Engineer: The target is a DUF1488 domain-containing protein from an unclassified Glaciimonas.

Target sequence: MQVNELNTEITFDVPFDGGKVTCTVLSDALRHLTKIQTSKLTRDQLVSAFLENKPLIRAAAIKELELGVDEVVLTASSF

Starting minibinder: SIFEKYEKKLEILKKIVEKEGDPELEKYFEEFSSSFRSFLDEVKDLEGEVSEEFLEREIKRRFKLLGRRFFKKYPKVKKEFEKILQ

Computed backbone of the complex, before any changes:
Amino acid sequence: MQVNELNTEITFDVPFDGGKVTCTVLSDALRHLTKIQTSKLTRDQLVSAFLENKPLIRAAAIKELELGVDEVVLTASSF
Amino acid sequence: SIFEKYEKKLEILKKIVEKEGDPELEKYFEEFSSSFRSFLDEVKDLEGEVSEEFLEREIKRRFKLLGRRFFKKYPKVKKEFEKILQ
Repeated sequence: MQVNELNTEITFDVPFDGGKVTCTVLSDALRHLTKIQTSKLTRDQLVSAFLENKPLIRAAAIKELELGVDEVVLTASSF
Repeated sequence: SIFEKYEKKLEILKKIVEKEGDPELEKYFEEFSSSFRSFLDEVKDLEGEVSEEFLEREIKRRFKLLGRRFFKKYPKVKKEFEKILQ
């Protein structure tokens, strides 16, 4: 997984349909999952939120891929 | 400022969405707007910390990314969205 320079998104690979698909989860989704009441997560908080919720994040990404989207971008509304 | 520029772009988009009168589209716009405003709040403190060119590029990238996600099924709105980006 990779965190962008602004610490506002994480990109990660999901196994799907015999290959790997690169997906994105936005910081608003990660804040939503951790219930931290702040407008900005630190880099460490962002990574922790991702790792602690990894199964849920992967399930949401796979759900979108099953619907046939060609670009997976998860927001707070994905959860 | 760049933040005011994108608030104006949101208002233009809101009016376009309202004219369509489609409740599902209005829901997508609210989700788009919520995610994008969250991003603007998140990067607000970077004004003066990074070049204005870099910040504008990142704000534009996010606006475009969210538009692709939420307005995929609405070709008329997508056309107006692309005009707003210019």

Analyst: All structures and binding effects here are computed, not measured, and may be mistaken.

Engineer: What does R61N/L66N do to the predicted strength of the complex?

Analyst: Weakens it greatly, leaving no reliable pose. Binder R61 forms a salt bridge with target E9, and binder L66 grazes target L26 and T75. Losing either the charge or the hydrophobic side chain could be responsible.

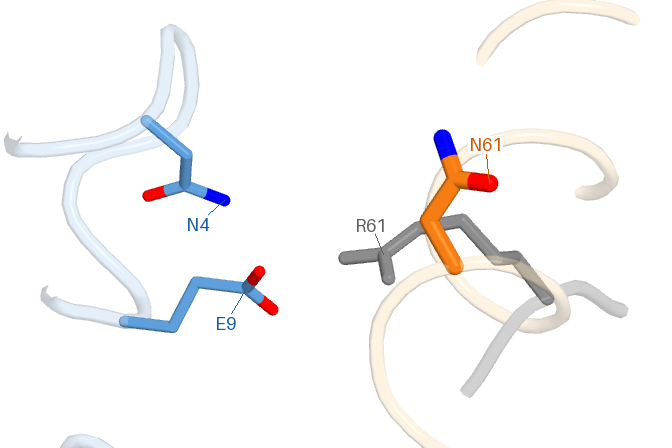
R61N overlaid on the earlier pose near target N4 and E9, with the old side chain gray, the new orange and target residues blue. Only one of the repeated predictions is pictured each time, with dashes for its possible hydrogen bonds; the description keeps to bonds found in a majority of the models.

Engineer: Does R61K/R69Y retain less predicted affinity than the running best, still the starting design?

Analyst: Yes, far less, and its placement is uncertain. Lysine keeps the charge at 61, but tyrosine cannot reproduce binder R69's salt bridge to target E64, making it the likelier cause.

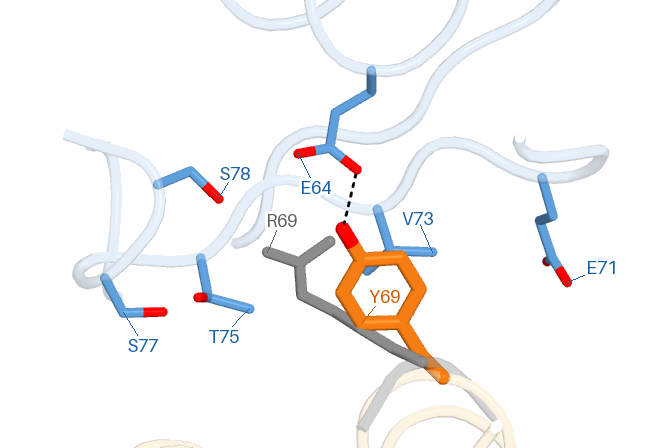
R69Y beside target E64, V73, T75 and S78.

Engineer: Tell me plainly whether K8R/V50I helps or harms predicted binding.

Analyst: Helps, and this mutant becomes the running best. Binder position 8 has no lasting contact either way. The larger isoleucine at 50 just reaches target L6, and binder F54 gains packing on target E5. That suggests a snugger fit, though neither replacement is tested alone.

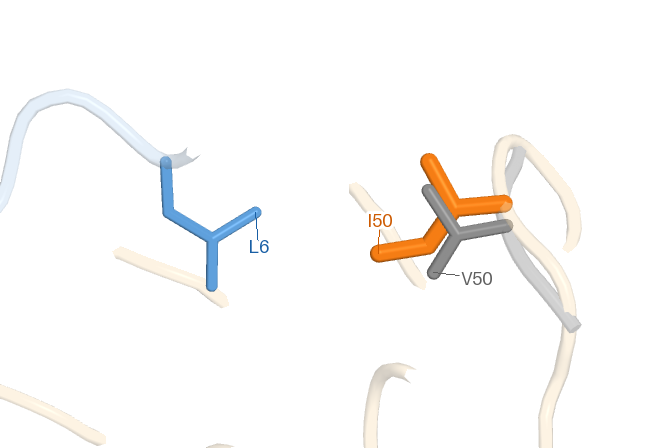
V50I beside target L6.

Engineer: What is the expected affinity change for S35N/F70Y?

Analyst: A large decrease. Binder N35 keeps the hydrogen bond to target D28, while position 70 trades packing on target T75 for a hydrogen bond. Elsewhere, binder R62 loses a hydrogen bond to target T8 and its bridge to E9, which may outweigh the new contacts.

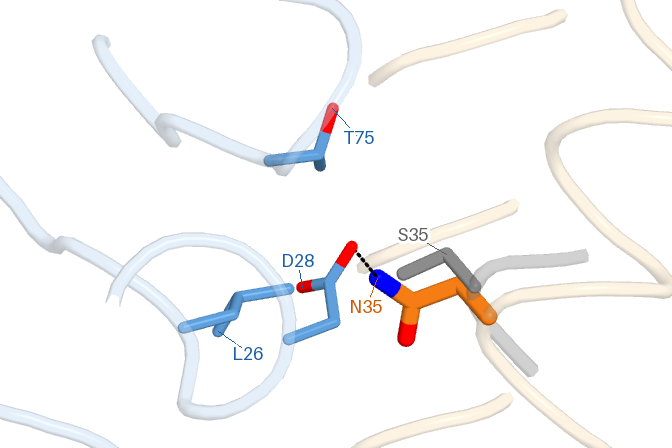
S35N beside target L26, D28 and T75.

Engineer: Where does E31H/S35N/L65F/K72Y land relative to the running best?

Analyst: Far below it in the predictions. Binder F65 extends its packing from target V73 to T24 and E71, but Y72 gives up a salt bridge to target D70. Binder R62 loses the same bonds as in the previous mutant, so the shared S35N is a suspect.

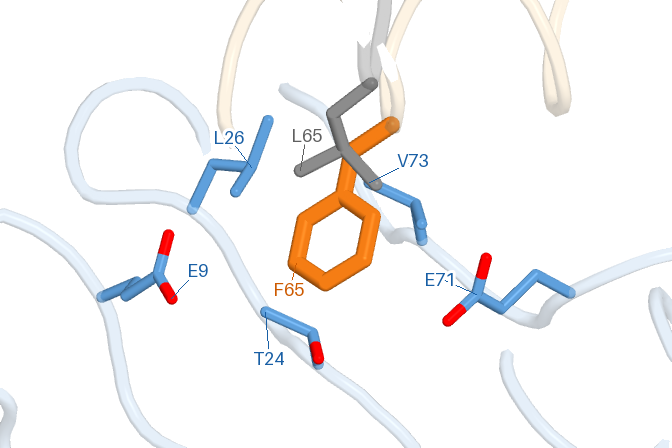
L65F beside target T24, E71 and V73.

Engineer: What does F39E/R62Y/R68H/R69F do to the complex's modelled strength?

Analyst: Weakens it sharply, with no dependable pose. The three binder arginines pair with target E9, E71 and E64. Removing them while adding a glutamate probably suits this acidic surface poorly.

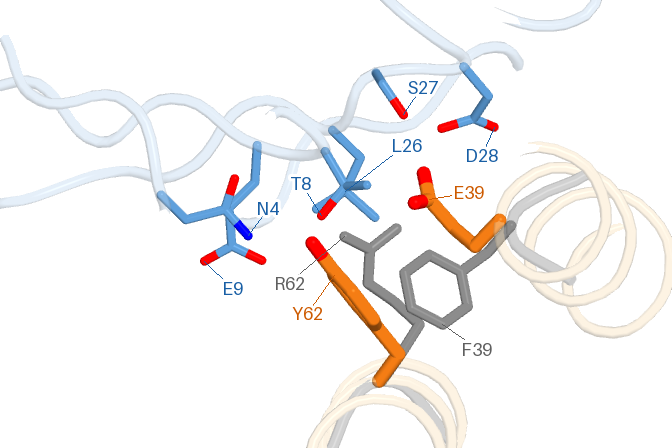
R62Y and F39E overlaid on the earlier pose near target T8, E9 and L26.

Engineer: Does K14R/E26L/S33A/E82Q retain less predicted affinity than the running best?

Analyst: Yes, it retains less. None of these binder positions steadily touches the target before or after, so the contacts leave this unexplained.

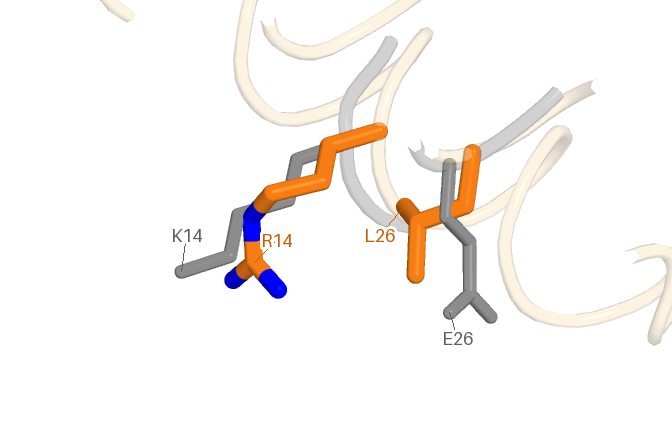
K14R and E26L, with no target residue near enough to draw.

Engineer: Is E31R/I50L predicted to help or harm binding?

Analyst: Harm it, badly. Binder position 31 still rests against target S77, and 50 still brushes target L6. These unchanged contacts offer no reason for the drop.

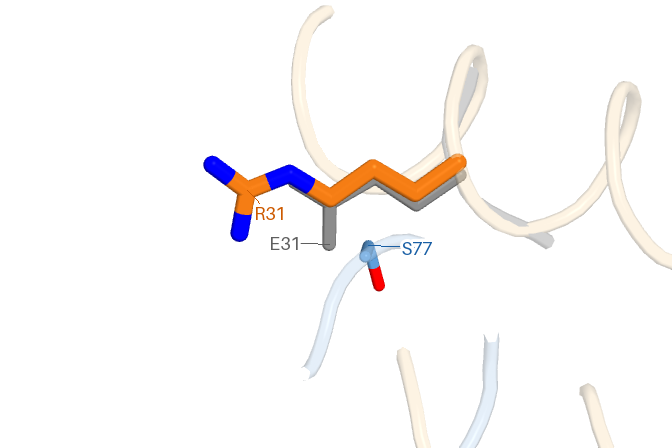
E31R beside target S77.

Engineer: What affinity change is expected for S38D/L66F?

Analyst: A large decrease, with no convincing placement. Binder S38 hydrogen-bonds to target R31. Aspartate might pair with that arginine, but would also sit near acidic target D28, while phenylalanine may crowd binder position 66. Either could contribute.

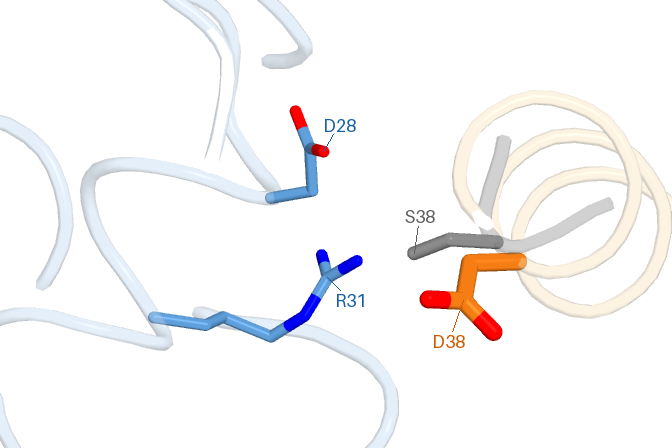
S38D overlaid on the earlier pose near target D28 and R31.

Engineer: Where do the predictions put E31Q/E42Y/R62K/L65A against the running best?

Analyst: Far below it, without a settled pose. Tyrosine removes the charge that binder E42 offers target R31, and alanine shortens the side chain covering target V73. Lysine may also miss some of binder R62's hydrogen bonds. Their effects cannot be separated.

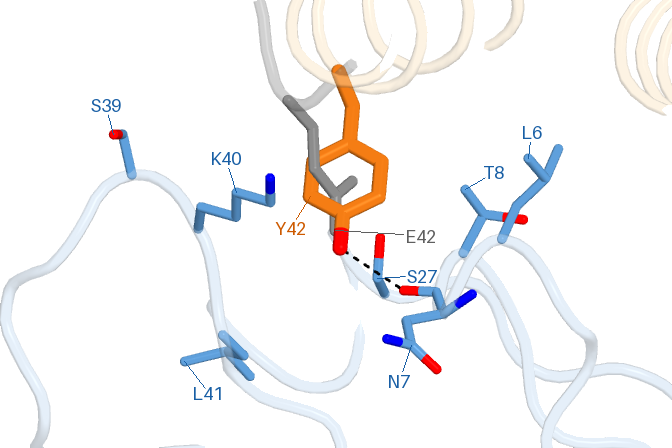
E42Y beside target T8, S27 and K40.

Engineer: What does E49K/K72R do to the predicted strength of the complex?

Analyst: Strengthens it, and both replacements carry forward. Binder position 72 exchanges a bridge to target D70 for packing on V69. Binder K49 makes no steady contact, but binder D45 gains a bridge to target K40, which may contribute.

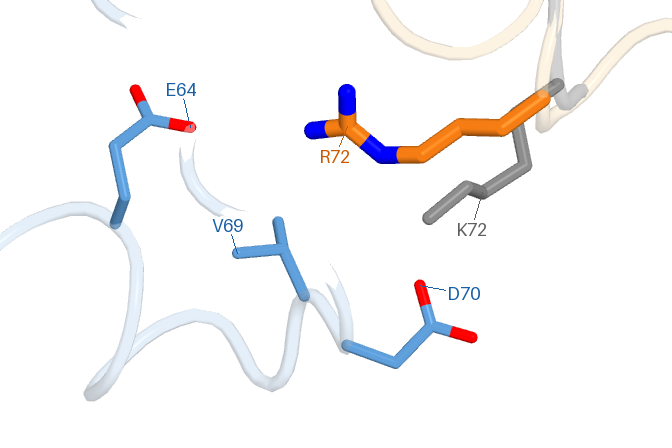
K72R beside target E64, V69 and D70.

Engineer: Does R62V/R72N retain less computed affinity than the running best?

Analyst: Yes, far less. Valine loses all of binder R62's contacts: hydrogen bonds to target T8, the bridge to E9 and packing on L26. Binder N72 also lets go of target V69. Both side chains seem too short, and both lack the charge.

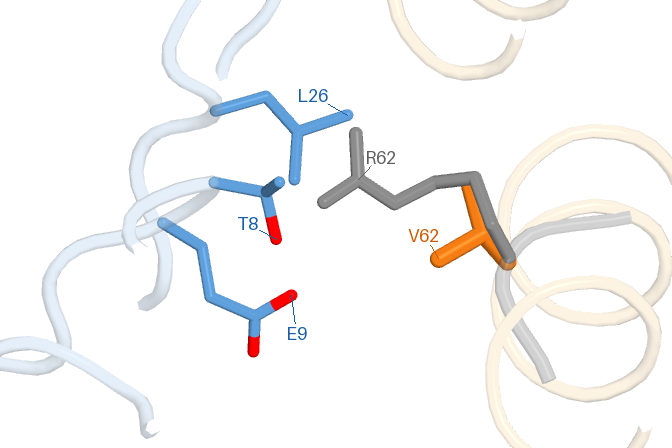
R62V beside target T8, E9 and L26.

Engineer: Tell me whether E30R/E31N/D45E/R69K helps or harms predicted binding.

Analyst: Helps, giving a new running best. Binder K69 keeps the bridge to target E64 and the bond to V73's backbone, dropping S78 but packing on T75. Binder E45 swaps its bridge to target K40 for a hydrogen bond to S39, and binder E42 takes over that bridge. Binder L46 gains packing on target L6, while contacts at 30 and 31 are unchanged. The rearrangement plausibly helps, but no single replacement earns the credit.

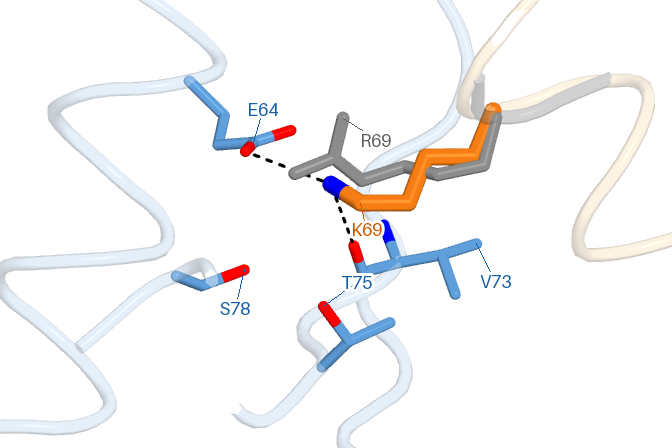
R69K beside target E64, V73, T75 and S78.

Engineer: What is the expected affinity change for L40I/L65M?

Analyst: None to speak of, so neither is kept. Binder position 40 stays out of contact. Methionine at 65 loses target L26 but still covers V73, which may be enough, even though binder E42 sheds some contacts.

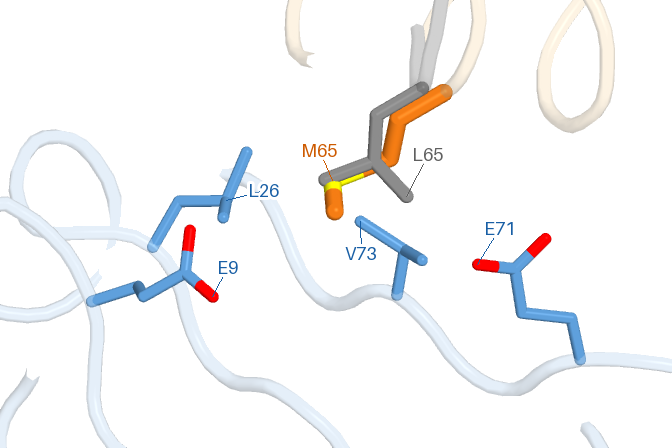
L65M beside target L26 and V73.

Engineer: Where does N31S/L66H land relative to the running best?

Analyst: Far below it, as modelled. Binder S31 gains a hydrogen bond to target S77, and binder H66 skims target L26 and T75 as leucine does. However, binder L46, L65 and K69 lose packing, so the polar ring may disturb the hydrophobic fit.

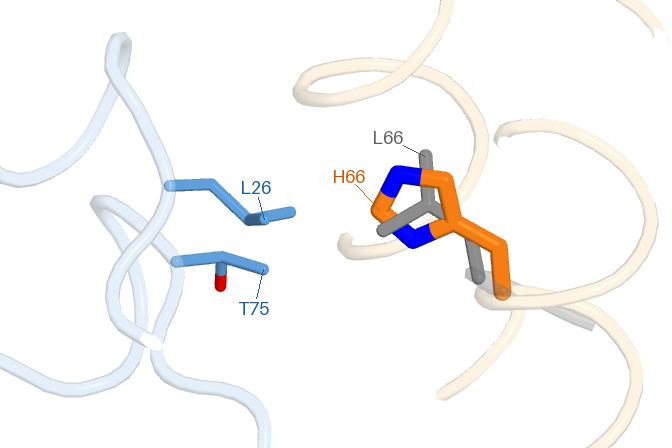
L66H beside target L26 and T75.

Engineer: What does S35D/S38T/E42L/F54I do to the complex's computed strength?

Analyst: Weakens it severely, and no trustworthy pose emerges. Leucine cannot make binder E42's bridges to target R31 and K40, and aspartate at 35 would face target D28, an acid. Both are plausible causes among the four replacements.

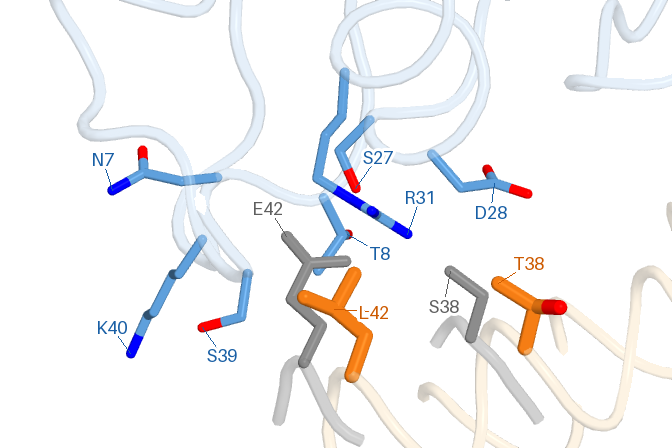
E42L and S38T beside target S27, D28, R31 and K40.

Engineer: Does E42K/E45Q retain less predicted affinity than the running best?

Analyst: Yes, much less. Binder K42 bonds to the backbone of target N7 and L41 instead of bridging to R31 and K40, consistent with repulsion between like charges. Binder Q45 leans on target K40 but loses the hydrogen bond to S39.

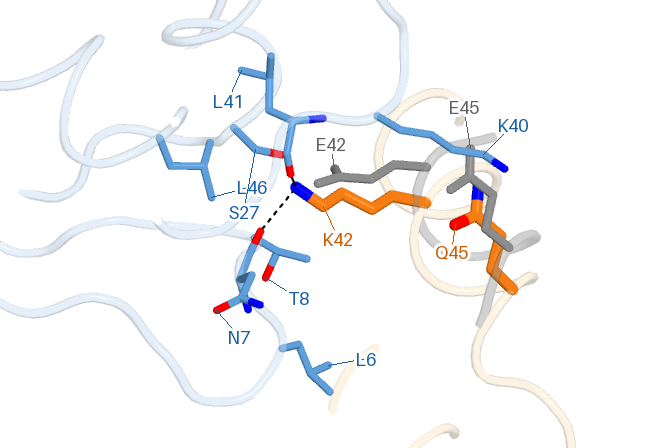
E42K and E45Q beside target N7, T8, K40 and L41.

Engineer: Is N31V/L65I/L66E/K69E expected to help or harm binding?

Analyst: Harm it greatly, leaving the pose unresolved. K69E reverses the charge facing target E64, and L66E puts an acid near hydrophobic target L26. Both look unfavorable, though neither is isolated.

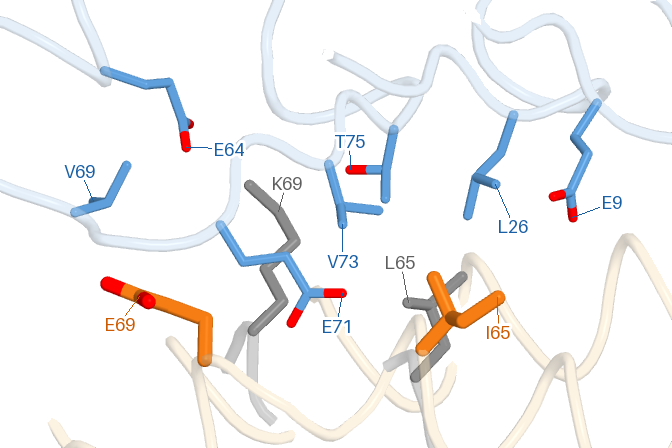
K69E and L65I overlaid on the earlier pose near target L26, E64 and V73.

Engineer: What affinity change is expected for F54A/R72L?

Analyst: Essentially none, and the running best stays. Binder position 54 loses its packing on target E5 and L6, and position 72 loses target V69, suggesting these contacts are dispensable.

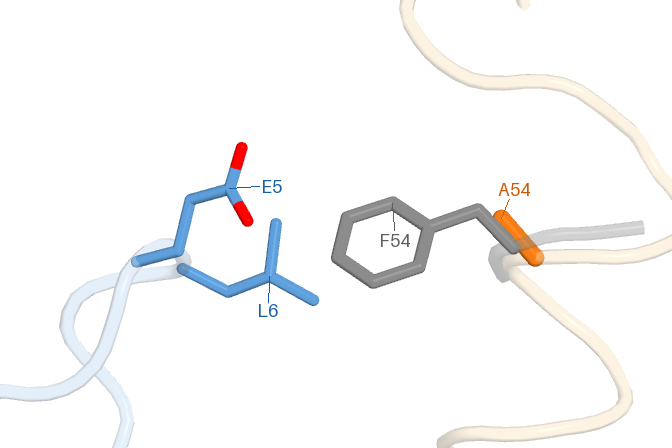
F54A beside target E5 and L6.

Engineer: Which design is best overall?

Analyst: The one carrying K8R/E30R/E31N/D45E/E49K/V50I/R69K/K72R. It is predicted to bind far better than the start, with a confidently modelled interface.

Its sequence: SIFEKYERKLEILKKIVEKEGDPELEKYFRNFSSSFRSFLDEVKELEGKISEEFLEREIKRRFKLLGRKFFRKYPKVKKEFEKILQ

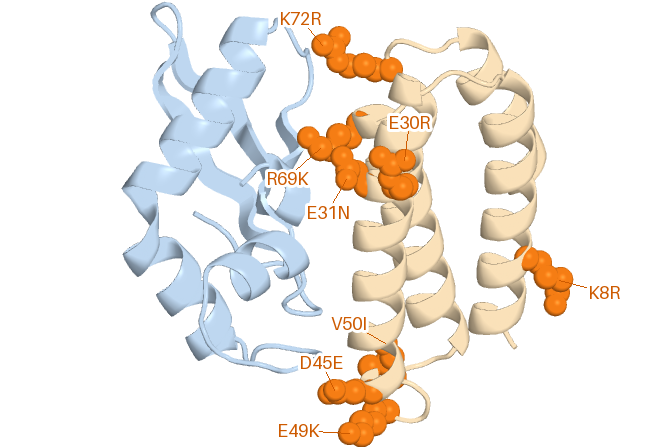
The whole final complex, with the target pale blue, the binder pale orange and side chains that differ from the start as orange spheres.

Engineer: What does this target want from a binder?

Analyst: The predictions favor matched charges on two helices. On binder helix 3, that means R61 and R62 facing target E9, R68 facing target E71, and lysine or arginine at 69 facing target E64. On helix 2, they favor glutamate at 42 for target R31 and K40, and small serines at 35 and 38 for target D28 and R31.

They also favor hydrophobic packing, with leucine or methionine at binder position 65 over target V73, and the phenylalanines retained at 39 and 70 against target T8 and T75. Binder positions 54 and 72 look more tolerant. Every mutant combines replacements, so these preferences are inferences, but the predictions argue against removing or reversing the charges at binder positions 42, 62 and 69, and against polar or aromatic substitutes for binder L66.